Researcher: The target is a bacterial lactate dehydrogenase, possibly just one domain of it: MDVLLGQIREGLDYLTIQGKKVNKIKMNPNIFEKMTNKLMDVEVSDGAITVFGITIEADKNIEVYAFVMDEVT

The starting antibody Fv, with heavy chain (HC) and light chain (LC) each numbered sequentially, is: VH: EVQLVESGGGLVQPGGSLRLSCAASGFTISKYFMHWVRQAPGKGLEWVARIILSFYLTRYADSVKGRFTISADTSKNTAYLQMNSLRAEDTAVYYCSRLLLRSNQGIDVWGQGTLVTVSS VL: DIQMTQSPSSLSASVGDRVTITCRASQDIKKYLAWYQQKPGKAPKLLIYSADTLESGVPSRFSGSRSGTDFTLTISSLQPEDFATYYCQQANINGGTFGQGTKVEIK

Backbone model:
Amino acid sequence: MDVLLGQIREGLDYLTIQGKKVNKIKMNPNIFEKMTNKLMDVEVSDGAITVFGITIEADKNIEVYAFVMDEVT
Amino acid sequence: EVQLVESGGGLVQPGGSLRLSCAASGFTISKYFMHWVRQAPGKGLEWVARIILSFYLTRYADSVKGRFTISADTSKNTAYLQMNSLRAEDTAVYYCSRLLLRSNQGIDVWGQGTLVTVSS
Amino acid sequence: DIQMTQSPSSLSASVGDRVTITCRASQDIKKYLAWYQQKPGKAPKLLIYSADTLESGVPSRFSGSRSGTDFTLTISSLQPEDFATYYCQQANINGGTFGQGTKVEIK
């Protein structure tokens, strides 16, 4: 799980350098539960669960997680 | 006003069942982490179960696993605790509760509790 | 599971006294500890979260501190309304363990 959190952090940093804005992270509920043993600072704000300031949304059809970026305007 | 109101407690024989309800007002339960905490007469607080509605995730204390089921009906803004195979040691006041804005900030809203007595 | 051990189990004190209650975690829980006050016949009330942050509306005479796995609740000048039972809890969305409680009685 520490490796997973590191990968998410690195992916967010990479996308930011590319000029992209991550809107949310879709995550498998089982993966989220395992991750929460490491994330004591999970936040609930305006009905949203966030990690690293990014909204996490449950998705049973995703094996692990996926970044969702803002659409191109 | 933010409020939780428990109901459904009462006297039941060992091996019996009860369903507790926790009606919420002033906030939407689907946006929070909901817990049940119990307190046996003259004893301390014991965490029982929690549900994360947005992720469909439930978790139970070992003492109740397999016997109790936490659930919710978001259309009624109400959480539930189904208690089966009740034992004398399940006798307690049962509190419904809500975590504060962050998961590590503790429980900021408690109901007044409902008494469950399991006795022959 | 994490065990939370409170001490003392009870204490007697006078109005104006400085009161200290301790809670020890069996494992590292970082700063993720909450303190609650419970009066007879009432539900618990959150006093302190994240080891040392006061909940809104809690008097400044209450304070919390952490040293490793040892946590302390301090009441700097005990008031009549502070006679209650106090609990610590490892605060966790996956369910947290409570200490066994400390009853504060008037001398």
């Amino acid at each position: 799980m520490d490796v997973l959190l590191g990968q998410i952090r690195e992916g967010l940093d990479y996308l930011t350098i590319q000029g992209k804005k991550v809107n949310k992270i879709k995550m498998n509920p089982n993966i989220f539960e395992k991750m929460t043993n490491k994330l004591m600072d999970v936040e609930v704000s305006d009905g949203a669960i966030t990690v690293f300031g990014i909204t996490i949304e449950a998705d049973k059809n995703i094996e692990v997680y996926a970044f969702v970026m803002d659409e191109v305007t | 006003e933010v409020q939780l109101v428990e109901s459904g407690g009462g006297l039941v024989q060992p091996g019996g069942s009860l369903r507790l309800s926790c009606a919420a007002s002033g906030f939407t339960i689907s946006k929070y982490f909901m817990h049940w905490v119990r307190q046996a007469p003259g004893k301390g607080l014991e965490w029982v179960a929690r549900i994360i509605l947005s992720f469909y995730l439930t978790r139970y204390a070992d003492s109740v696993k397999g016997r109790f089921t936490i659930s919710a009906d978001t259309s009624k803004n109400t959480a539930y605790l189904q208690m089966n195979s009740l034992r004398a040691e399940d006798t307690a006041v049962y509190y419904c509760s809500r975590l504060l804005l962050r998961s590590n900030q503790g429980i900021d809203v408690w109901g007044q509790g409902t008494l469950v007595t399991v006795s022959s | 599971d994490i065990q939370m051990t409170q001490s003392p189990s009870s204490l007697s004190a006078s109005v104006g006294d400085r009161v200290t209650i301790t809670c020890r975690a069996s494992q590292d829980i970082k700063k993720y500890l909450a303190w609650y006050q419970q009066k007879p016949g009432k539900a618990p009330k959150l006093l302190i979260y994240s080891a040392d942050t006061l909940e809104s509306g809690v008097p400044s005479r209450f304070s919390g501190s952490r040293s490793g796995t040892d946590f302390t609740l301090t009441i700097s000048s005990l008031q009549p309304e502070d006679f209650a039972t106090y609990y610590c809890q490892q605060a966790n969305i996956n369910g947290g363990t409570f200490g066994q409680g400390t009853k504060v009685e008037i001398k």

Where is the site?

Modeller: It takes in target F32, E33, T36 and N37 in helix, L39 to V42, D46 and G47 in loops, and E43, V44, A48, I49 and I56 to A58 in strands. Nothing here rests on measured binding; every structure and effect is a prediction. The starting Fv has no reliable placement on the target.

Researcher: The opening round changes HC S to G at position 54, F to H at 55 and R to F at 102, none with known contacts. Briefly, what do they do to predicted binding?

Modeller: They impair it. The variant also lacks a reliable placement, so contacts cannot explain the decline. The starting design remains the incumbent.

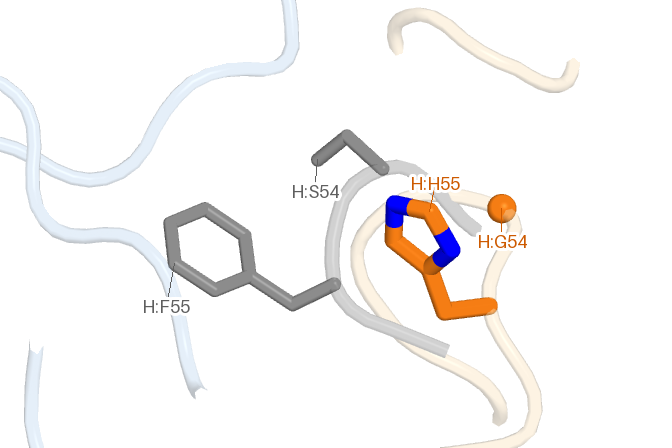
HC S to G at 54 and F to H at 55, with the old binder laid onto the new pose, old side chains gray, new ones orange, and no target residue (otherwise blue) near enough to draw. Here and below, any dashes link polar atoms that lie close in one sampled model; the text goes by what most predictions agree on, which may be fewer bonds.

Researcher: Assess whether L to K at HC position 101, a CDR-H3 residue with no known partner, damages modelled binding.

Modeller: It doesn't; modelled binding is about stable, and the incumbent stays. K101 forms a backbone-to-backbone hydrogen bond with target V44. That bond needs no particular side chain, which may be why lysine offers no clear advantage.

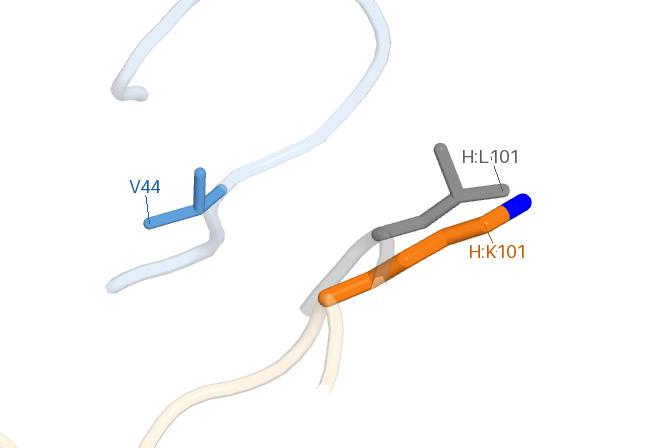
HC L to K at 101, beside target V44.

Researcher: Take F to I at HC position 33, in CDR-H1, again without established contacts. Is this variant predicted to retain less affinity than the incumbent?

Modeller: No, it is predicted to hold more, and it becomes the incumbent. The Fv now has a defined placement, with I33 against target V44. A compact, branched hydrocarbon plausibly fits beside that valine where a phenyl ring is too bulky.

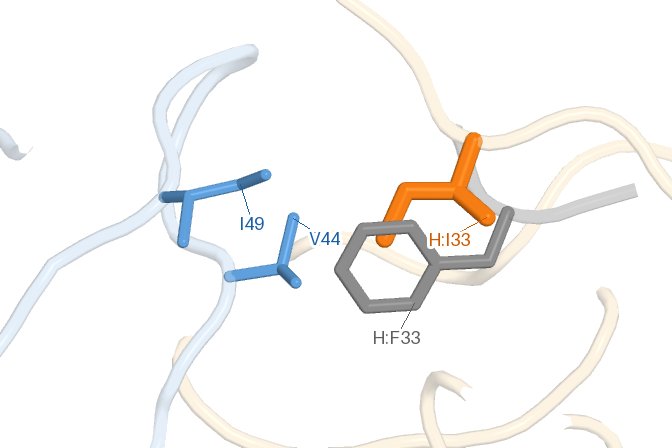
HC F to I at 33, with target V44 and I49.

Researcher: Next are HC R to L at position 102, HC S to R at 103 and LC A to L at 91. R102 grazes target V44, S103 grazes target E43, and A91 has no persistent partner. Their effect on predicted binding?

Modeller: They impair it greatly and are dropped. The placement becomes unreliable. Two small residues grow while a positive charge moves along CDR-H3, so crowding or misplaced charge could be responsible, but no single substitution can be blamed.

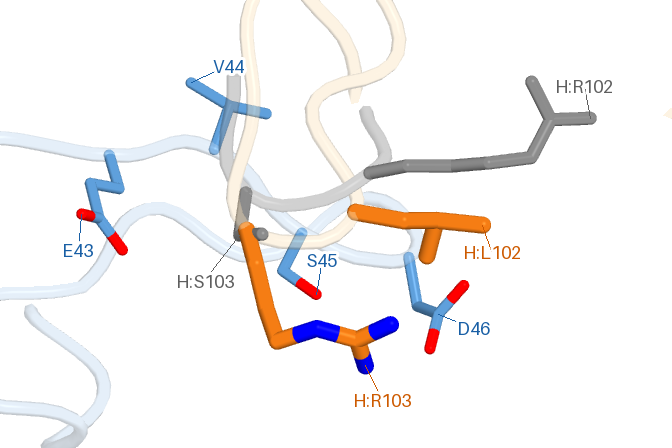
HC R to L at 102 and S to R at 103, near target E43 to D46.

Researcher: Consider HC L to F at position 101, HC S to P at 103 and LC I to T at 93. L101 rests on target V44, S103 skims E43, and I93 lies against T36 and V42. Assess whether these damage modelled binding.

Modeller: They do; modelled binding suffers, and the incumbent stands. No dependable pose remains. Proline restricts the loop and removes a backbone NH, phenylalanine adds bulk, and threonine offers less nonpolar surface. Any of these might contribute.

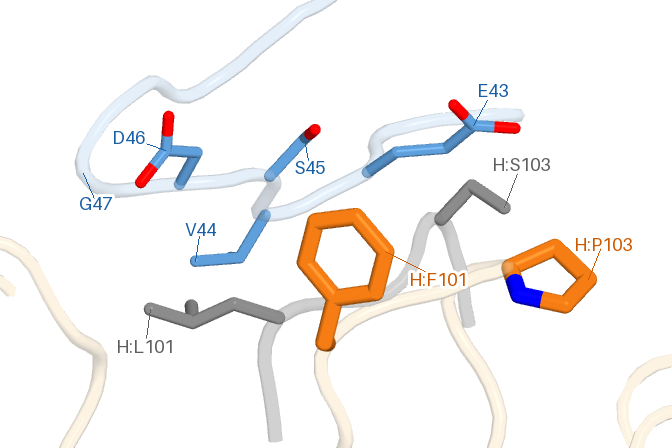
HC L to F at 101 and S to P at 103, along target E43 to G47.

Researcher: Now I to L alone at LC position 93, the CDR-L3 residue against target T36 and V42. Does expected affinity fall below the incumbent's?

Modeller: No, expected affinity is about the same, and the substitution is not kept. L93 touches both residues and reaches target L39 too. This patch seems to accept either isomer, and the added contact brings no evident gain.

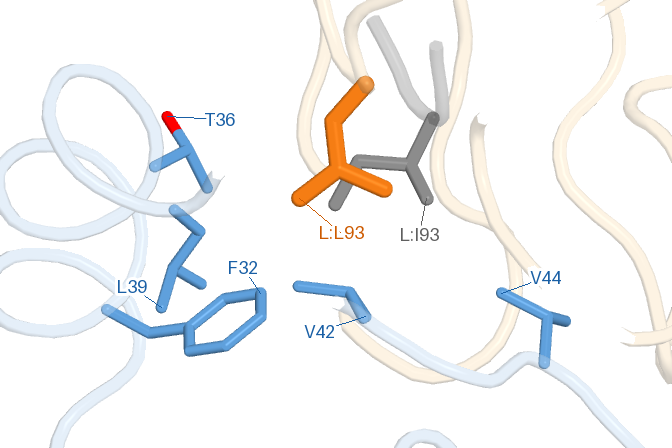
LC I to L at 93, among target F32, T36, L39, V42 and V44.

Researcher: This round has HC R to G at position 59 and L to E at 99. R59, in CDR-H2, forms a salt bridge with target E33 and a hydrogen bond with N37, while L99 brushes V44. What happens to predicted binding?

Modeller: It is heavily impaired, so the incumbent stays. The Fv has no trustworthy position. Glycine cannot supply arginine's polar bonds, and glutamate brings negative charge toward an acidic target. Both are plausible costs.

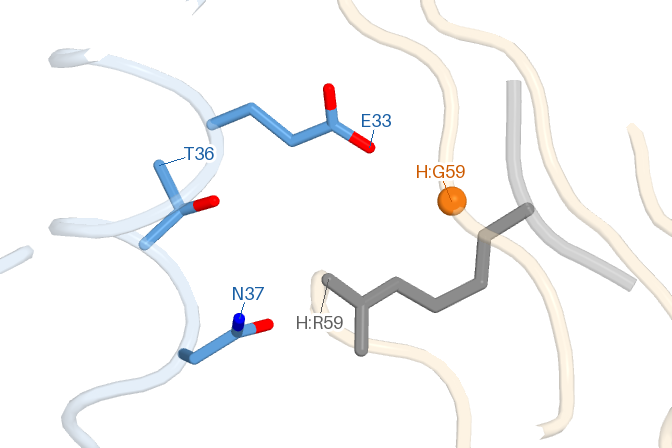
HC R to G at 59, facing target E33, T36 and N37.

Researcher: Also in CDR-H2, take HC F to Y at position 55 and L to M at 57. F55 contacts target P29, F32, I49, I56, E57 and A58; L57 contacts P29, F32 and E33. Assess whether the pair harms modelled binding.

Modeller: It doesn't; modelled binding improves, making this the incumbent. Y55 nestles against target F32, A48, I49 and I56 and hydrogen-bonds to the backbone of I49 and I56. M57 stays against F32 and E33. HC K31 and S54 gain hydrogen bonds to the target G47 backbone, while LC I93 loses target V42. Tyrosine probably suits a nonpolar patch edged by exposed backbone, offering both a ring and a hydroxyl, though methionine may share the credit.

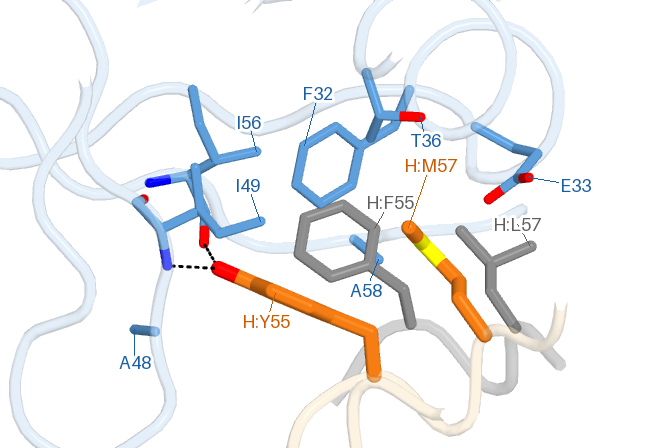
HC F to Y at 55 and L to M at 57, with target F32, E33, A48, I49 and I56.

Researcher: Next come HC M to L at position 57, HC R to M at 59 and LC I to N at 29. M57 lies on target F32 and E33, R59 bonds with E33, T36 and N37, and I29 touches M40. Is less affinity predicted than for the incumbent?

Modeller: Yes, far less is predicted, and the variant is set aside. Its pose is uncertain. Leucine at 57 was compatible with a defined pose earlier, so I suspect the loss of arginine's charge and hydrogen bonds, or the polar asparagine beside target M40.

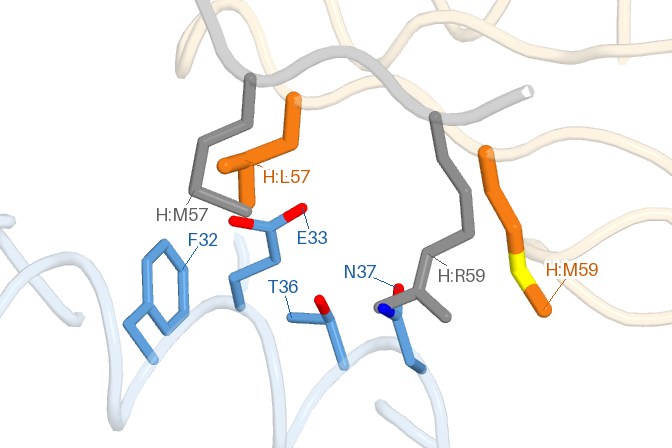
HC M to L at 57 and R to M at 59, near target F32, E33, T36 and N37.

Researcher: Try HC R to L at position 50 and LC I to M at 93. R50 forms a salt bridge with target E33, and I93 now sits against T36 and L39. In brief, the effect on computed binding?

Modeller: They impair it, and neither is kept. L50 has no lasting target contact, M93 touches target T36, V42 and I49, and the pose shifts. HC Y56 picks up target P29, A58 and K60, but HC K31 loses its salt bridge to target D46, HC S54 its packing against G47, and HC Y55 its contact with A48. The new contacts apparently fail to repay the lost ones, salt bridges included.

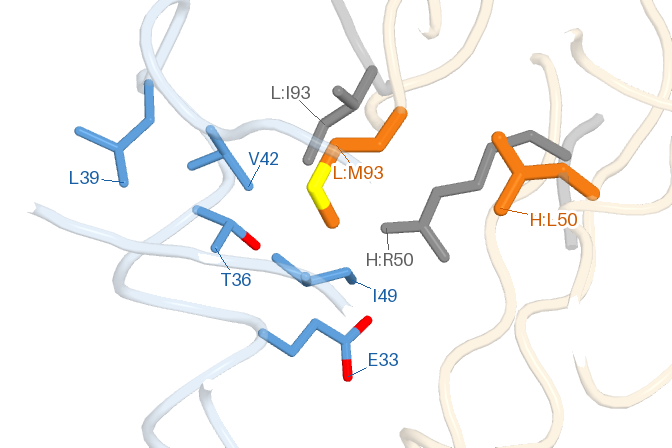
HC R to L at 50 and LC I to M at 93, with target E33, T36, L39, V42 and I49.

Researcher: Assess whether HC I to M at position 33 and Y to L at 55 damage predicted binding. I33 meets target V44, and Y55 sits among F32, A48, I49 and I56, bonding to their neighbouring backbone.

Modeller: They do; predicted binding suffers badly, and the incumbent holds. No credible placement emerges. Leucine has neither ring nor hydroxyl, and methionine is longer and more flexible than isoleucine, so hydrophobicity alone seems insufficient for at least one of these positions.

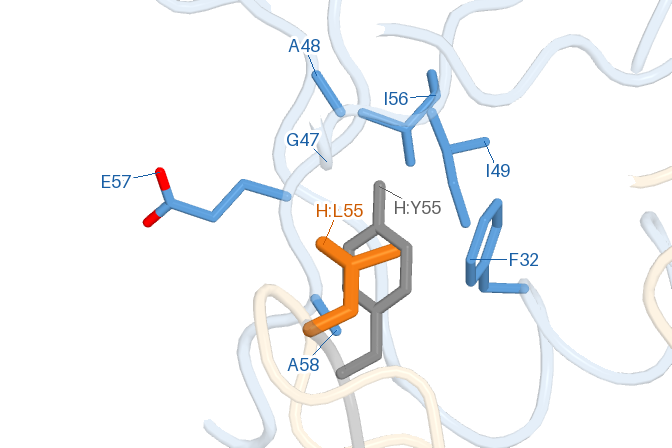
HC Y to L at 55, with target F32, G47 to I49 and I56 to A58.

Researcher: What about HC K to Y at position 31 and S to Q at 103? K31 has a salt bridge to target D46 and a backbone hydrogen bond with G47, and S103 bonds to the V42 backbone. Does the variant retain less modelled affinity?

Modeller: Yes, much less in the model, so it is discarded. The pose is again unresolved. Tyrosine cannot pair charges with aspartate, and glutamine may be too long where serine approaches the target backbone.

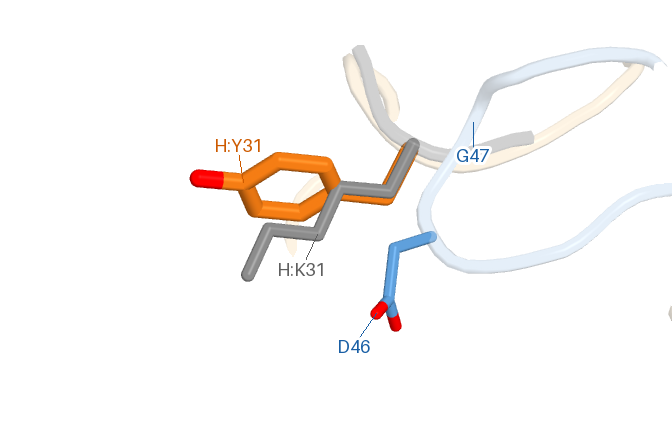
HC K to Y at 31, beside target D46 and G47.

Researcher: Now HC L to A at position 100, LC N to T at 92 and LC I to L at 93. L100 has no consistent target contact, N92 just reaches target L39, and I93 lies on T36 and L39. Briefly, how does predicted binding respond?

Modeller: It improves greatly, giving a new incumbent. Neither A100 nor T92 steadily touches the target, and L93 keeps the same partners. HC R102 switches its salt bridge from target E43 to D41, while HC K31 loses its backbone bond to target G47 and HC S54 stops packing there. The contacts do not explain so large a gain. L93 alone was neutral in an earlier incumbent, so the other substitutions may help by adjusting loop shape, but that is conjecture.

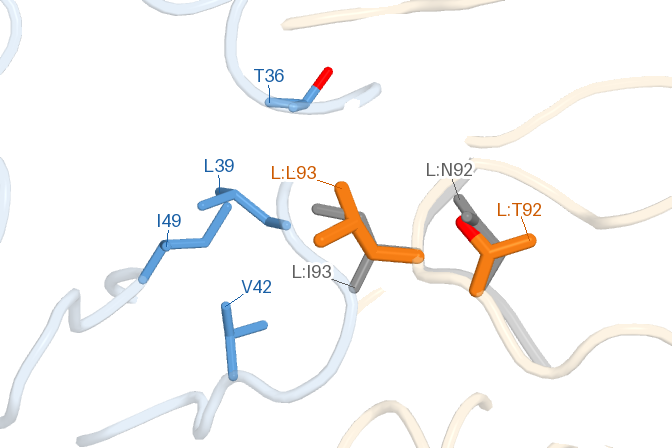
LC N to T at 92 and I to L at 93, near target T36, L39, V42 and I49.

Researcher: Consider HC Y to F at position 55, LC L to D at 93 and LC N to P at 94. Y55 bonds to the backbone of target I49 and I56, L93 covers T36 and L39, and N94 hydrogen-bonds to T36 and N37. Assess whether computed binding is damaged.

Modeller: It is; computed binding suffers severely, and the incumbent remains. The Fv cannot be placed reliably. Phenylalanine lacks the hydroxyl, aspartate puts charge on a nonpolar patch, and proline cannot donate hydrogen bonds. Phenylalanine allowed a defined pose before, which suggests that the LC substitutions contribute.

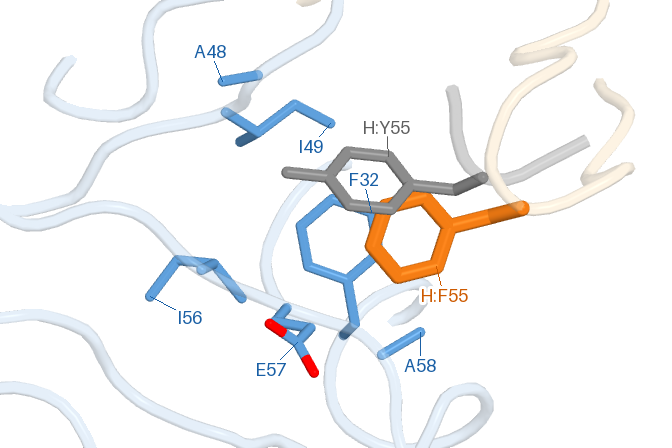
HC Y to F at 55, with target F32, A48, I49 and I56 to A58.

Researcher: Take HC Y to T at position 55, HC N to D at 104 and LC L to F at 93. Y55 and L93 have those same partners, and N104 hydrogen-bonds to target D41. Is the expected affinity lower than the incumbent's?

Modeller: Yes, it is expected to be far lower, and the variant is rejected. No convincing pose survives. Threonine is probably too short to replace tyrosine, aspartate could repel target D41, and phenylalanine may crowd the patch leucine fills. Their effects cannot be separated.

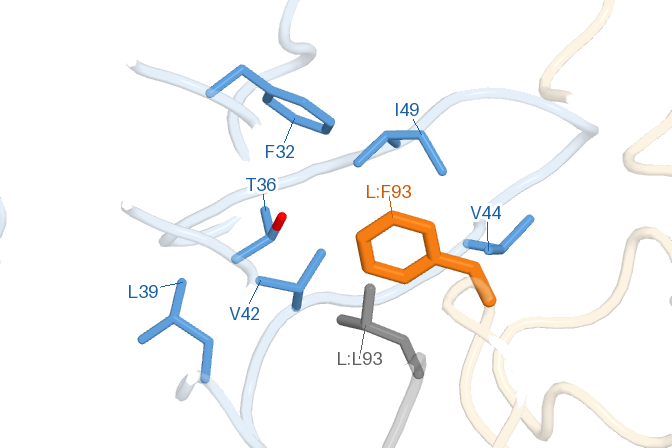
LC L to F at 93, among target F32, T36, L39, V42, V44 and I49.

Researcher: Which design comes out best overall?

Modeller: The one carrying HC I33, Y55, M57 and A100 with LC T92 and L93. Its predicted binding is far better than the start's, though confidence in the interface is only moderate. Its sequence is: VH: EVQLVESGGGLVQPGGSLRLSCAASGFTISKYIMHWVRQAPGKGLEWVARIILSYYMTRYADSVKGRFTISADTSKNTAYLQMNSLRAEDTAVYYCSRLALRSNQGIDVWGQGTLVTVSS VL: DIQMTQSPSSLSASVGDRVTITCRASQDIKKYLAWYQQKPGKAPKLLIYSADTLESGVPSRFSGSRSGTDFTLTISSLQPEDFATYYCQQATLNGGTFGQGTKVEIK

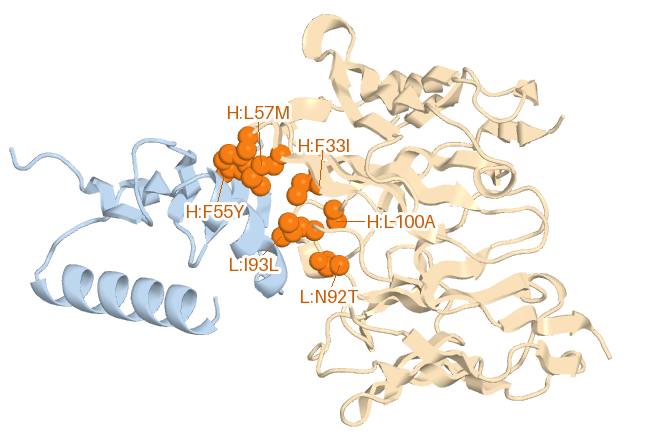
The whole final complex, with the target pale blue, the binder pale orange and side chains that differ from the start as orange spheres.

Researcher: What does this target want from a binder?

Modeller: The predictions favor well-fitted nonpolar side chains: isoleucine at HC 33, the only gain traced to a single substitution, and leucine at HC 101, both against target V44, with leucine or isoleucine at LC 93 against target T36 and L39. They favor tyrosine at HC 55, combining packing with bonds to the backbone of target I49 and I56, alongside HC M57 on target F32.

Positive charges meet the target's acids: HC K31 with D46, HC R50 and R59 with E33, and HC R102 with D41. Short polar residues supply hydrogen bonds: HC S54 to target G47, HC S103 to V42, HC N104 to D41, and LC N94 to T36 and N37. LC K30 and Y32 rest against target M40.

The predictions disfavor removing those positive charges, adding acids, shrinking HC 55, enlarging HC 33 or 103, and putting proline at HC 103 or LC 94. Most of these cautions come from combined substitutions, so each is tentative on its own.